The target was a bacterial regulatory protein: MANLLDIAEVARLSGTPASTLRYYEEKGLIASVGRRGLRRLFGPDILQRLALIALGQAAGFKLDEIARMFAPGGQPDIDRQLLQAQADQLQRRIDRLAAMRDGLRHAAQCPETHHLNCPVFQRLLRAAALGMLAPGQAEAQPARSRS

The starting nanobody, numbered sequentially along its chain, was: QVQLQESGGGLVQAGGSLRLSCAASGSILRYLNVGWYRQAPGKEREFVAGILFVGSTDYADSVKGRFTISRDNAKNTVYLQMNSLKPEDTAVYYCAVAFVNPLIRNIFSRSNMRYWGQGTQVTVSS

All structures and outcomes described here were computed, and none was confirmed by experiment.

The first candidate combined S27→N in CDR1 with R114→Y in CDR3, and its predicted binding strength was lower than that of the starting design. The backbone hydrogen bonds from binder position 27 to target N3 and from binder position 114 to target R12 were both lost. Y114 still lay against target R12 but, unlike the arginine, did not reach L13. Binder Y31 gained contact with target L47. Either edit could have been responsible, and the starting sequence remained the working design.

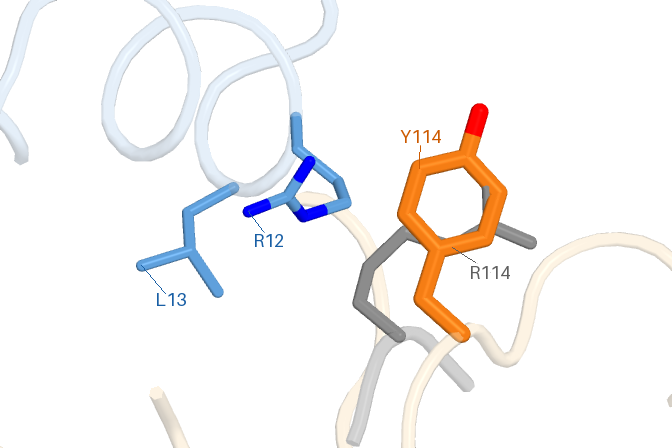
R114→Y beside target R12 and L13, with the old side chain in gray, the new one in orange and target residues in blue. In every panel, a dashed line is a polar contact in that particular model; only those that persist from model to model count as bonds in the text.

F99→L in CDR3 gave what was predicted to be a better binder than the working design. The phenylalanine had rested on target G15, whereas the leucine settled against S14. Binder R114 also gained a hydrogen bond to the backbone of target R12. The smaller, branched side chain may have let CDR3 sit more favorably at the end of this target helix. The edit was carried forward.

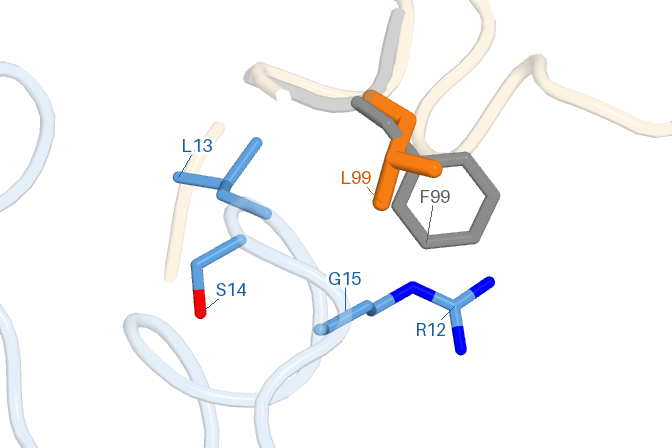
F99→L with target R12, L13, S14 and G15.

After L99→G and P102→L, both in CDR3, modelled binding was weaker. Glycine gave up the contact with target S14 and only grazed L13. The proline had packed against target A51 and L55, but L102 found no consistent partner. New contacts from binder F53 to target Q48 and A51, and from binder V100 to target S14, did not compensate. Neither edit was kept.

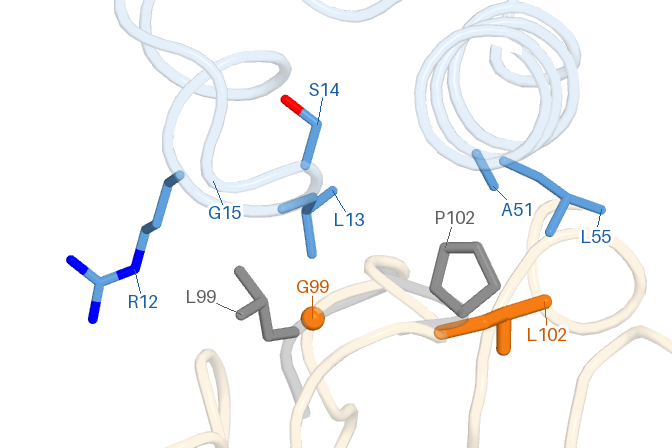
L99→G and P102→L with target R12 to G15, A51 and L55.

Once G26→Y and Y31→T were in CDR1, the expected affinity was lower. Where glycine had only brushed target N3, Y26 packed against L5 and E9 and hydrogen-bonded to E9. T31, however, lacked the tyrosine's close contact with target P44 and D45. Binder I28 also left target P44, and binder L103 left target A54. These losses may have outweighed the added contacts, although the edits were not tested separately.

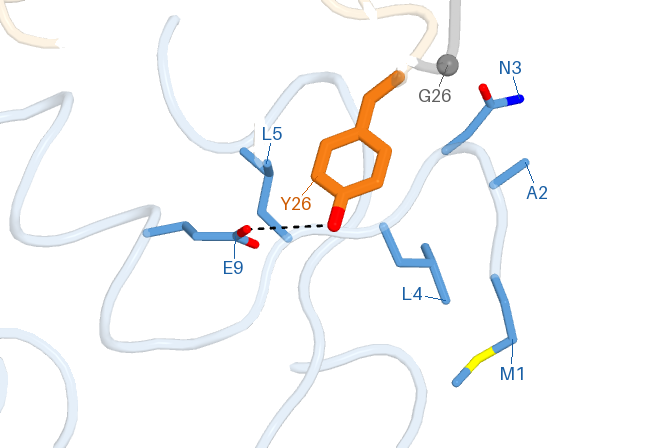
G26→Y with target M1 to L5 and E9.

With N101→E and P102→M in CDR3, the nanobody was predicted to bind the target far less readily. N101 had made only glancing contact with target S14, while P102 had rested on target A51 and L55. The candidate could not be placed reliably on the target, so its contacts offered no explanation. Adding a charge while removing a rigid proline might have unsettled the loop.

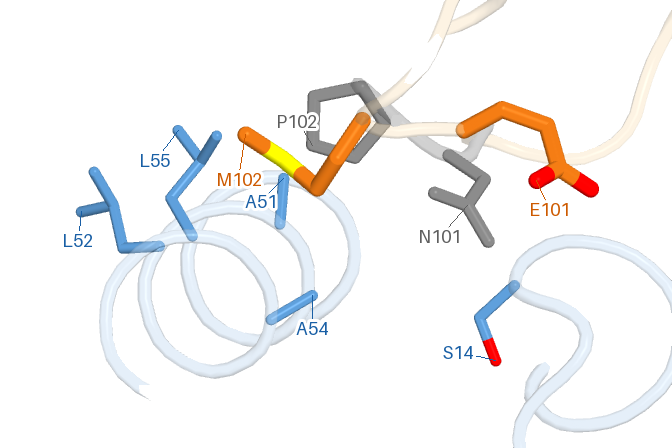
N101→E and P102→M laid onto the working design's pose, with target S14, A51, L52, A54 and L55.

Computed binding strength for the CDR3 edit L103→F fell below that of the working design. Leucine had contacted target A54 and A58, and phenylalanine kept both while adding L55. Touching more of the helix was therefore no advantage. Alanines one turn apart offer a small nonpolar surface, which may have accommodated a branched aliphatic group better than a flat ring.

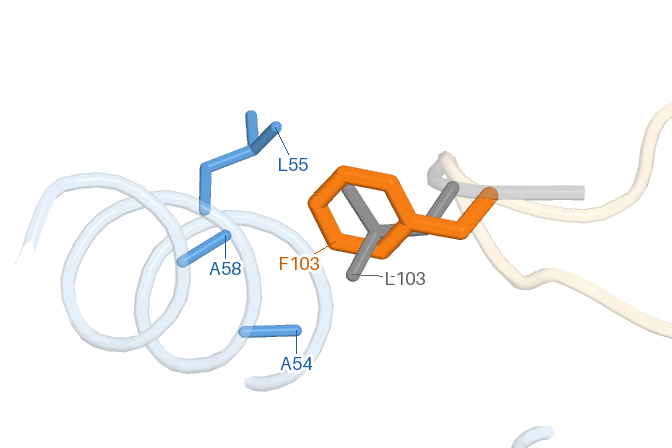
L103→F with target A54, L55 and A58.

Pairing I28→M in CDR1 with Y115→W in CDR3 yielded a poorer predicted binder. M28 kept the isoleucine's contacts with target N3 and P44 and extended to L5, while W115 lay on target R12 and L13 as the tyrosine had. Elsewhere, binder S27 lost its backbone hydrogen bond to target N3, and binder L32 came away from target L13. The longer or bulkier replacements may have displaced their neighbors.

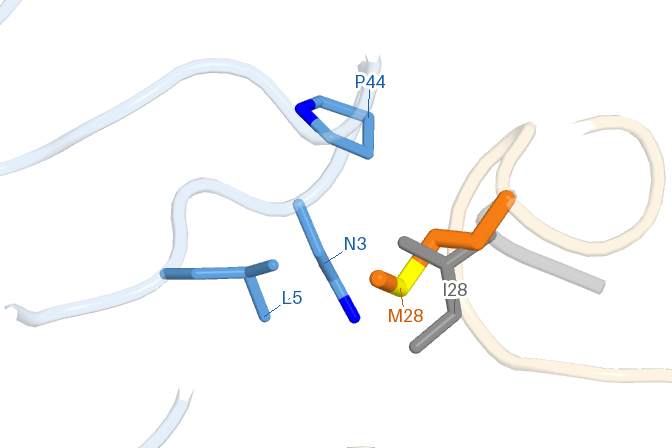
I28→M with target N3, L5 and P44.

Binding after L32→I in CDR1 and Y115→L in CDR3 was predicted to be weaker. I32 left target L13 and only skimmed L47. L115 retained a marginal contact with target R12, where the aromatic ring had covered R12 and L13. Binder V97 now met target L13 and binder Q1 lay against target E9, but this apparently did not replace the lost packing. Nonpolar character alone thus seemed insufficient at this pair of positions.

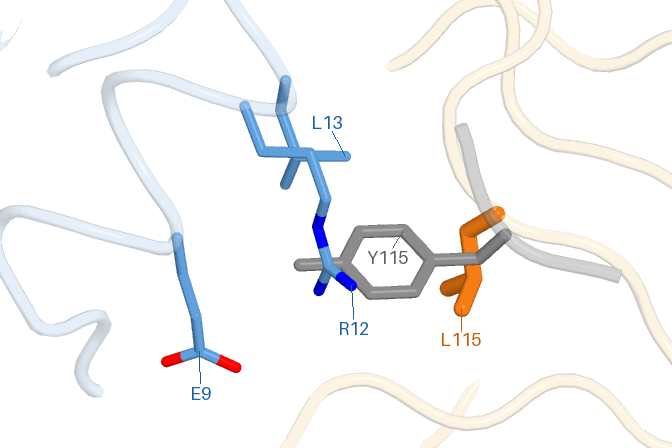
Y115→L with target E9, R12 and L13.

When L99→G was introduced alone, modelled affinity dropped. With no side chain, position 99 lost its contact with target S14 and scarcely reached L13. Binder V100, P102 and R114 picked up contacts with target S14, A54 and L13, respectively, without making up the difference. The cost could have come from the missing leucine surface, a more flexible loop, or both.

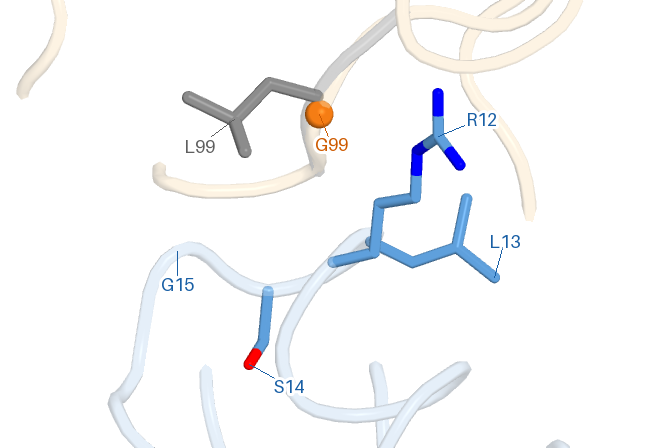
L99→G with target R12, L13, S14 and G15.

Carrying L103→Y, the binder was expected to engage the target less readily. The tyrosine remained on target A58 but exchanged A54 for L55. Both aromatic replacements had now reached L55 and fared worse than leucine, which suggested that the difficulty lay in ring size or shape and not just in the tyrosine hydroxyl.

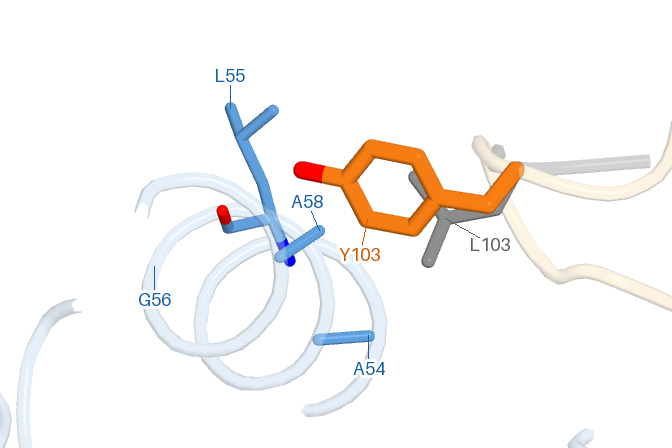
L103→Y with target A54, L55, G56 and A58.

For the candidate with L103→T and R114→M, predicted binding strength was far below that of the working design. T103 still contacted target A54 and A58, though with a smaller, more polar side chain. M114 kept its packing and its own backbone hydrogen bond to target R12, but its side chain could not donate the bond that arginine made to the R12 backbone. Either edit might have caused the large decline.

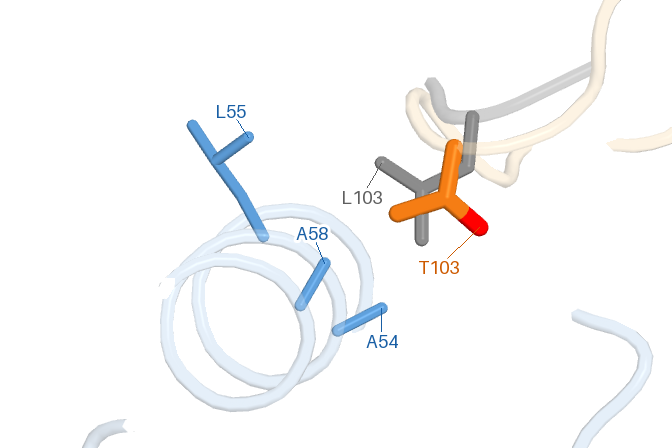
L103→T with target A54, L55 and A58.

R114→H on its own produced a much poorer binder in the prediction. The arginine had lain against target R12 and hydrogen-bonded to it through both backbone and side chain. No dependable arrangement of the complex emerged with histidine, so the new contacts were unknown. The short imidazole side chain plausibly could not match the arginine's reach to the target backbone.

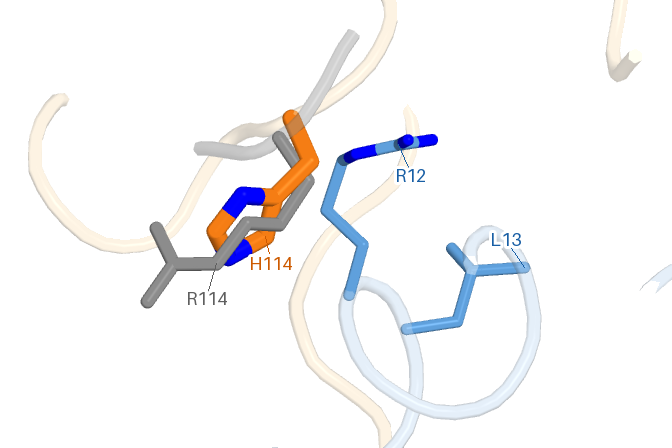
R114→H with target R12 and L13.

Following S27→R in CDR1 and P102→L in CDR3, computed binding was stronger. R27 only brushed target N3, without the serine's backbone hydrogen bond. L102 kept the proline's contact with target A51 but not with L55, which binder L103 took up instead. The contacts did not clearly explain the gain, although the adjacent leucines may have fitted the helix better. P102→L had earlier appeared in a weaker candidate alongside L99→G, and neither of the present edits could be credited alone. Both entered the working design, joining F99→L.

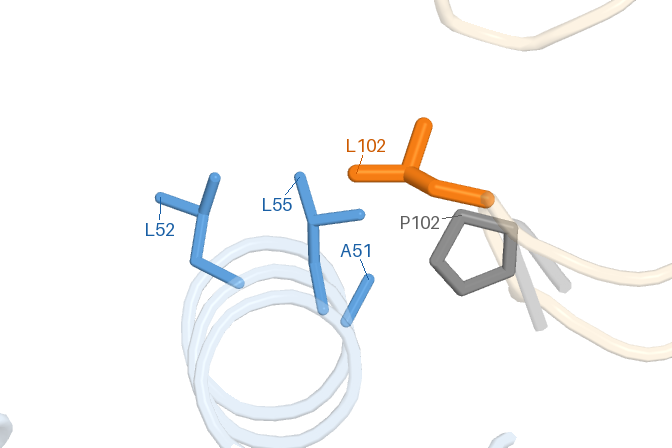
P102→L with target A51, L52 and L55.

Once V100→P was in CDR3, predicted affinity was far lower. The valine had packed against target L47 and shared a backbone-to-backbone hydrogen bond with target L13. The candidate's position on the target was too uncertain to interpret. Proline lacks an amide hydrogen and restricts backbone angles, so it may have disrupted that main-chain pairing.

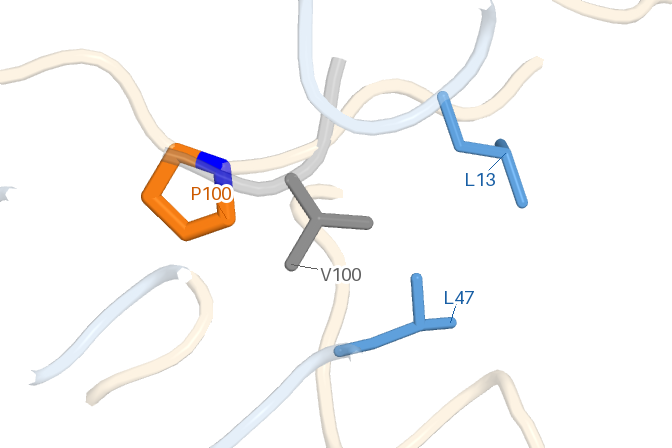
V100→P with target L13 and L47.

With R114→Y as the sole edit, the nanobody was modelled as binding much less readily. Tyrosine stayed against target R12 but lost the hydrogen bonding to it, and a new contact between binder F53 and target A51 did not offset this. Together with the methionine and histidine candidates, the result suggested that arginine was valuable here for its hydrogen bonding beyond simple packing.

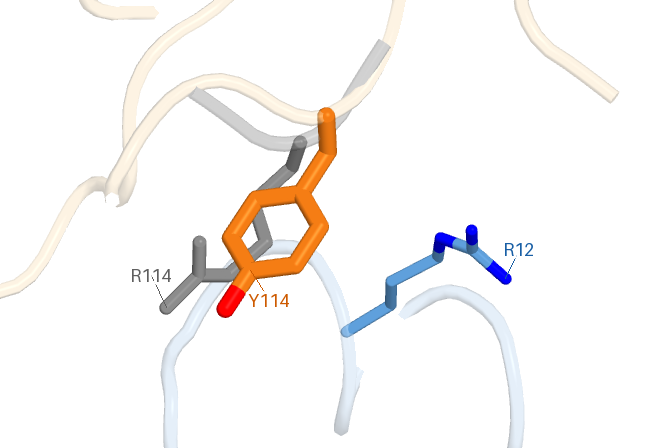
R114→Y with target R12.

The candidate bearing L99→F and R110→E in CDR3 had a lower computed binding strength than the working design. F99 touched target S14 and G15, where leucine had touched S14, but binder R114 lost its hydrogen bond to the backbone of target R12. That bond had first appeared with F99→L, supporting a link between the two binder positions. Position 110 made no lasting target contact with either residue, although an effect of the charge reversal could not be excluded.

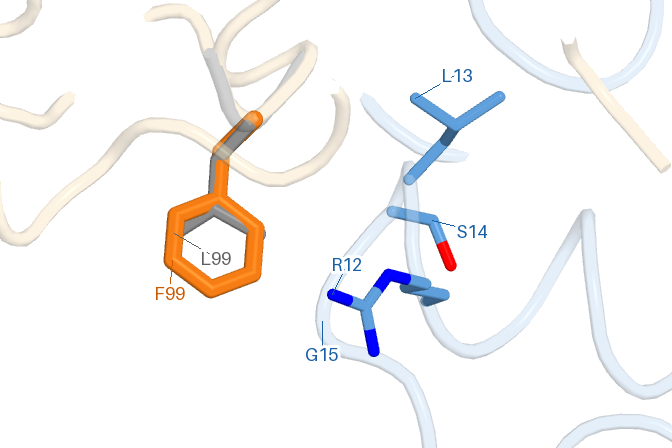
L99→F with target R12, L13, S14 and G15.

Y31→F in CDR1 together with L99→D in CDR3 was predicted to make a much poorer binder. Y31 had rested on target P44 and D45, and L99 on target S14, but the candidate gave no trustworthy binding geometry for comparison. Replacing a nonpolar contact with a carboxylate was chemically the more drastic edit, though loss of the tyrosine hydroxyl might also have mattered. Neither was retained.

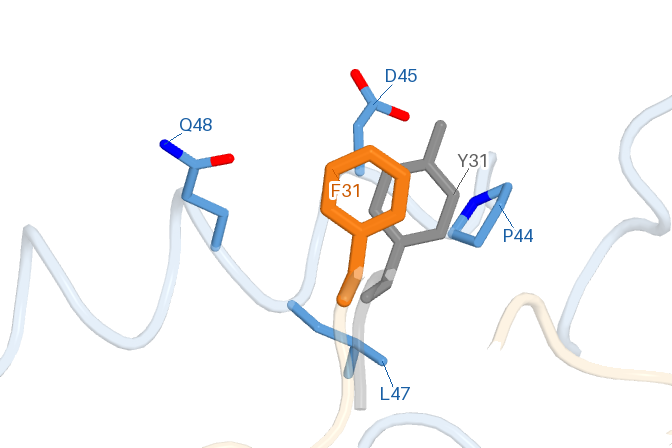
Y31→F laid onto the working design's pose, with target P44, D45, L47 and Q48.

The best design overall carried S27→R, F99→L and P102→L and was predicted to bind better than the start, with moderate confidence in its modelled interface. Its sequence was: QVQLQESGGGLVQAGGSLRLSCAASGRILRYLNVGWYRQAPGKEREFVAGILFVGSTDYADSVKGRFTISRDNAKNTVYLQMNSLKPEDTAVYYCAVALVNLLIRNIFSRSNMRYWGQGTQVTVSS

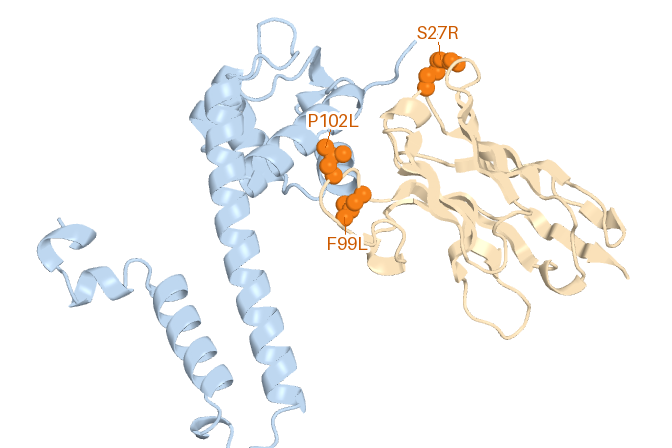
The whole final complex, with the target in pale blue, the binder in pale orange and the side chains that differ from the start as orange spheres.

Overall, the predictions favored a binder that hydrogen-bonded to target R12 and L13 and laid aliphatic side chains along the target helix from L47 to A58. CDR3 carried most of this interface. Arginine was preferred at binder position 114, where it reached the backbone of target R12, and valine at 100, where it paired with the backbone of target L13 and covered L47. Leucine was the best residue tried at binder position 99, against target S14, and at 103, against target L55 and A58. Binder L102, on target A51, was supported only in combination with R27. Around these, the best design kept nonpolar or aromatic binder side chains: I28 and Y31 near target P44, L32 and Y115 on target L13, and F53 on target Q48. Edits at 28, 31, 32 and 115 were tested only in pairs, and F53 was never varied.

The predictions most strongly disfavored replacing binder R114 or placing proline at 100. They also disfavored glycine or phenylalanine at 99 and aromatic rings at 103. Acidic residues at 99 or 101 accompanied large predicted losses, though neither was tested alone. Larger side chains that touched more of the target often brought no predicted benefit, so fit and preserved hydrogen bonding to target R12 and L13 appeared to be better guides than bulk.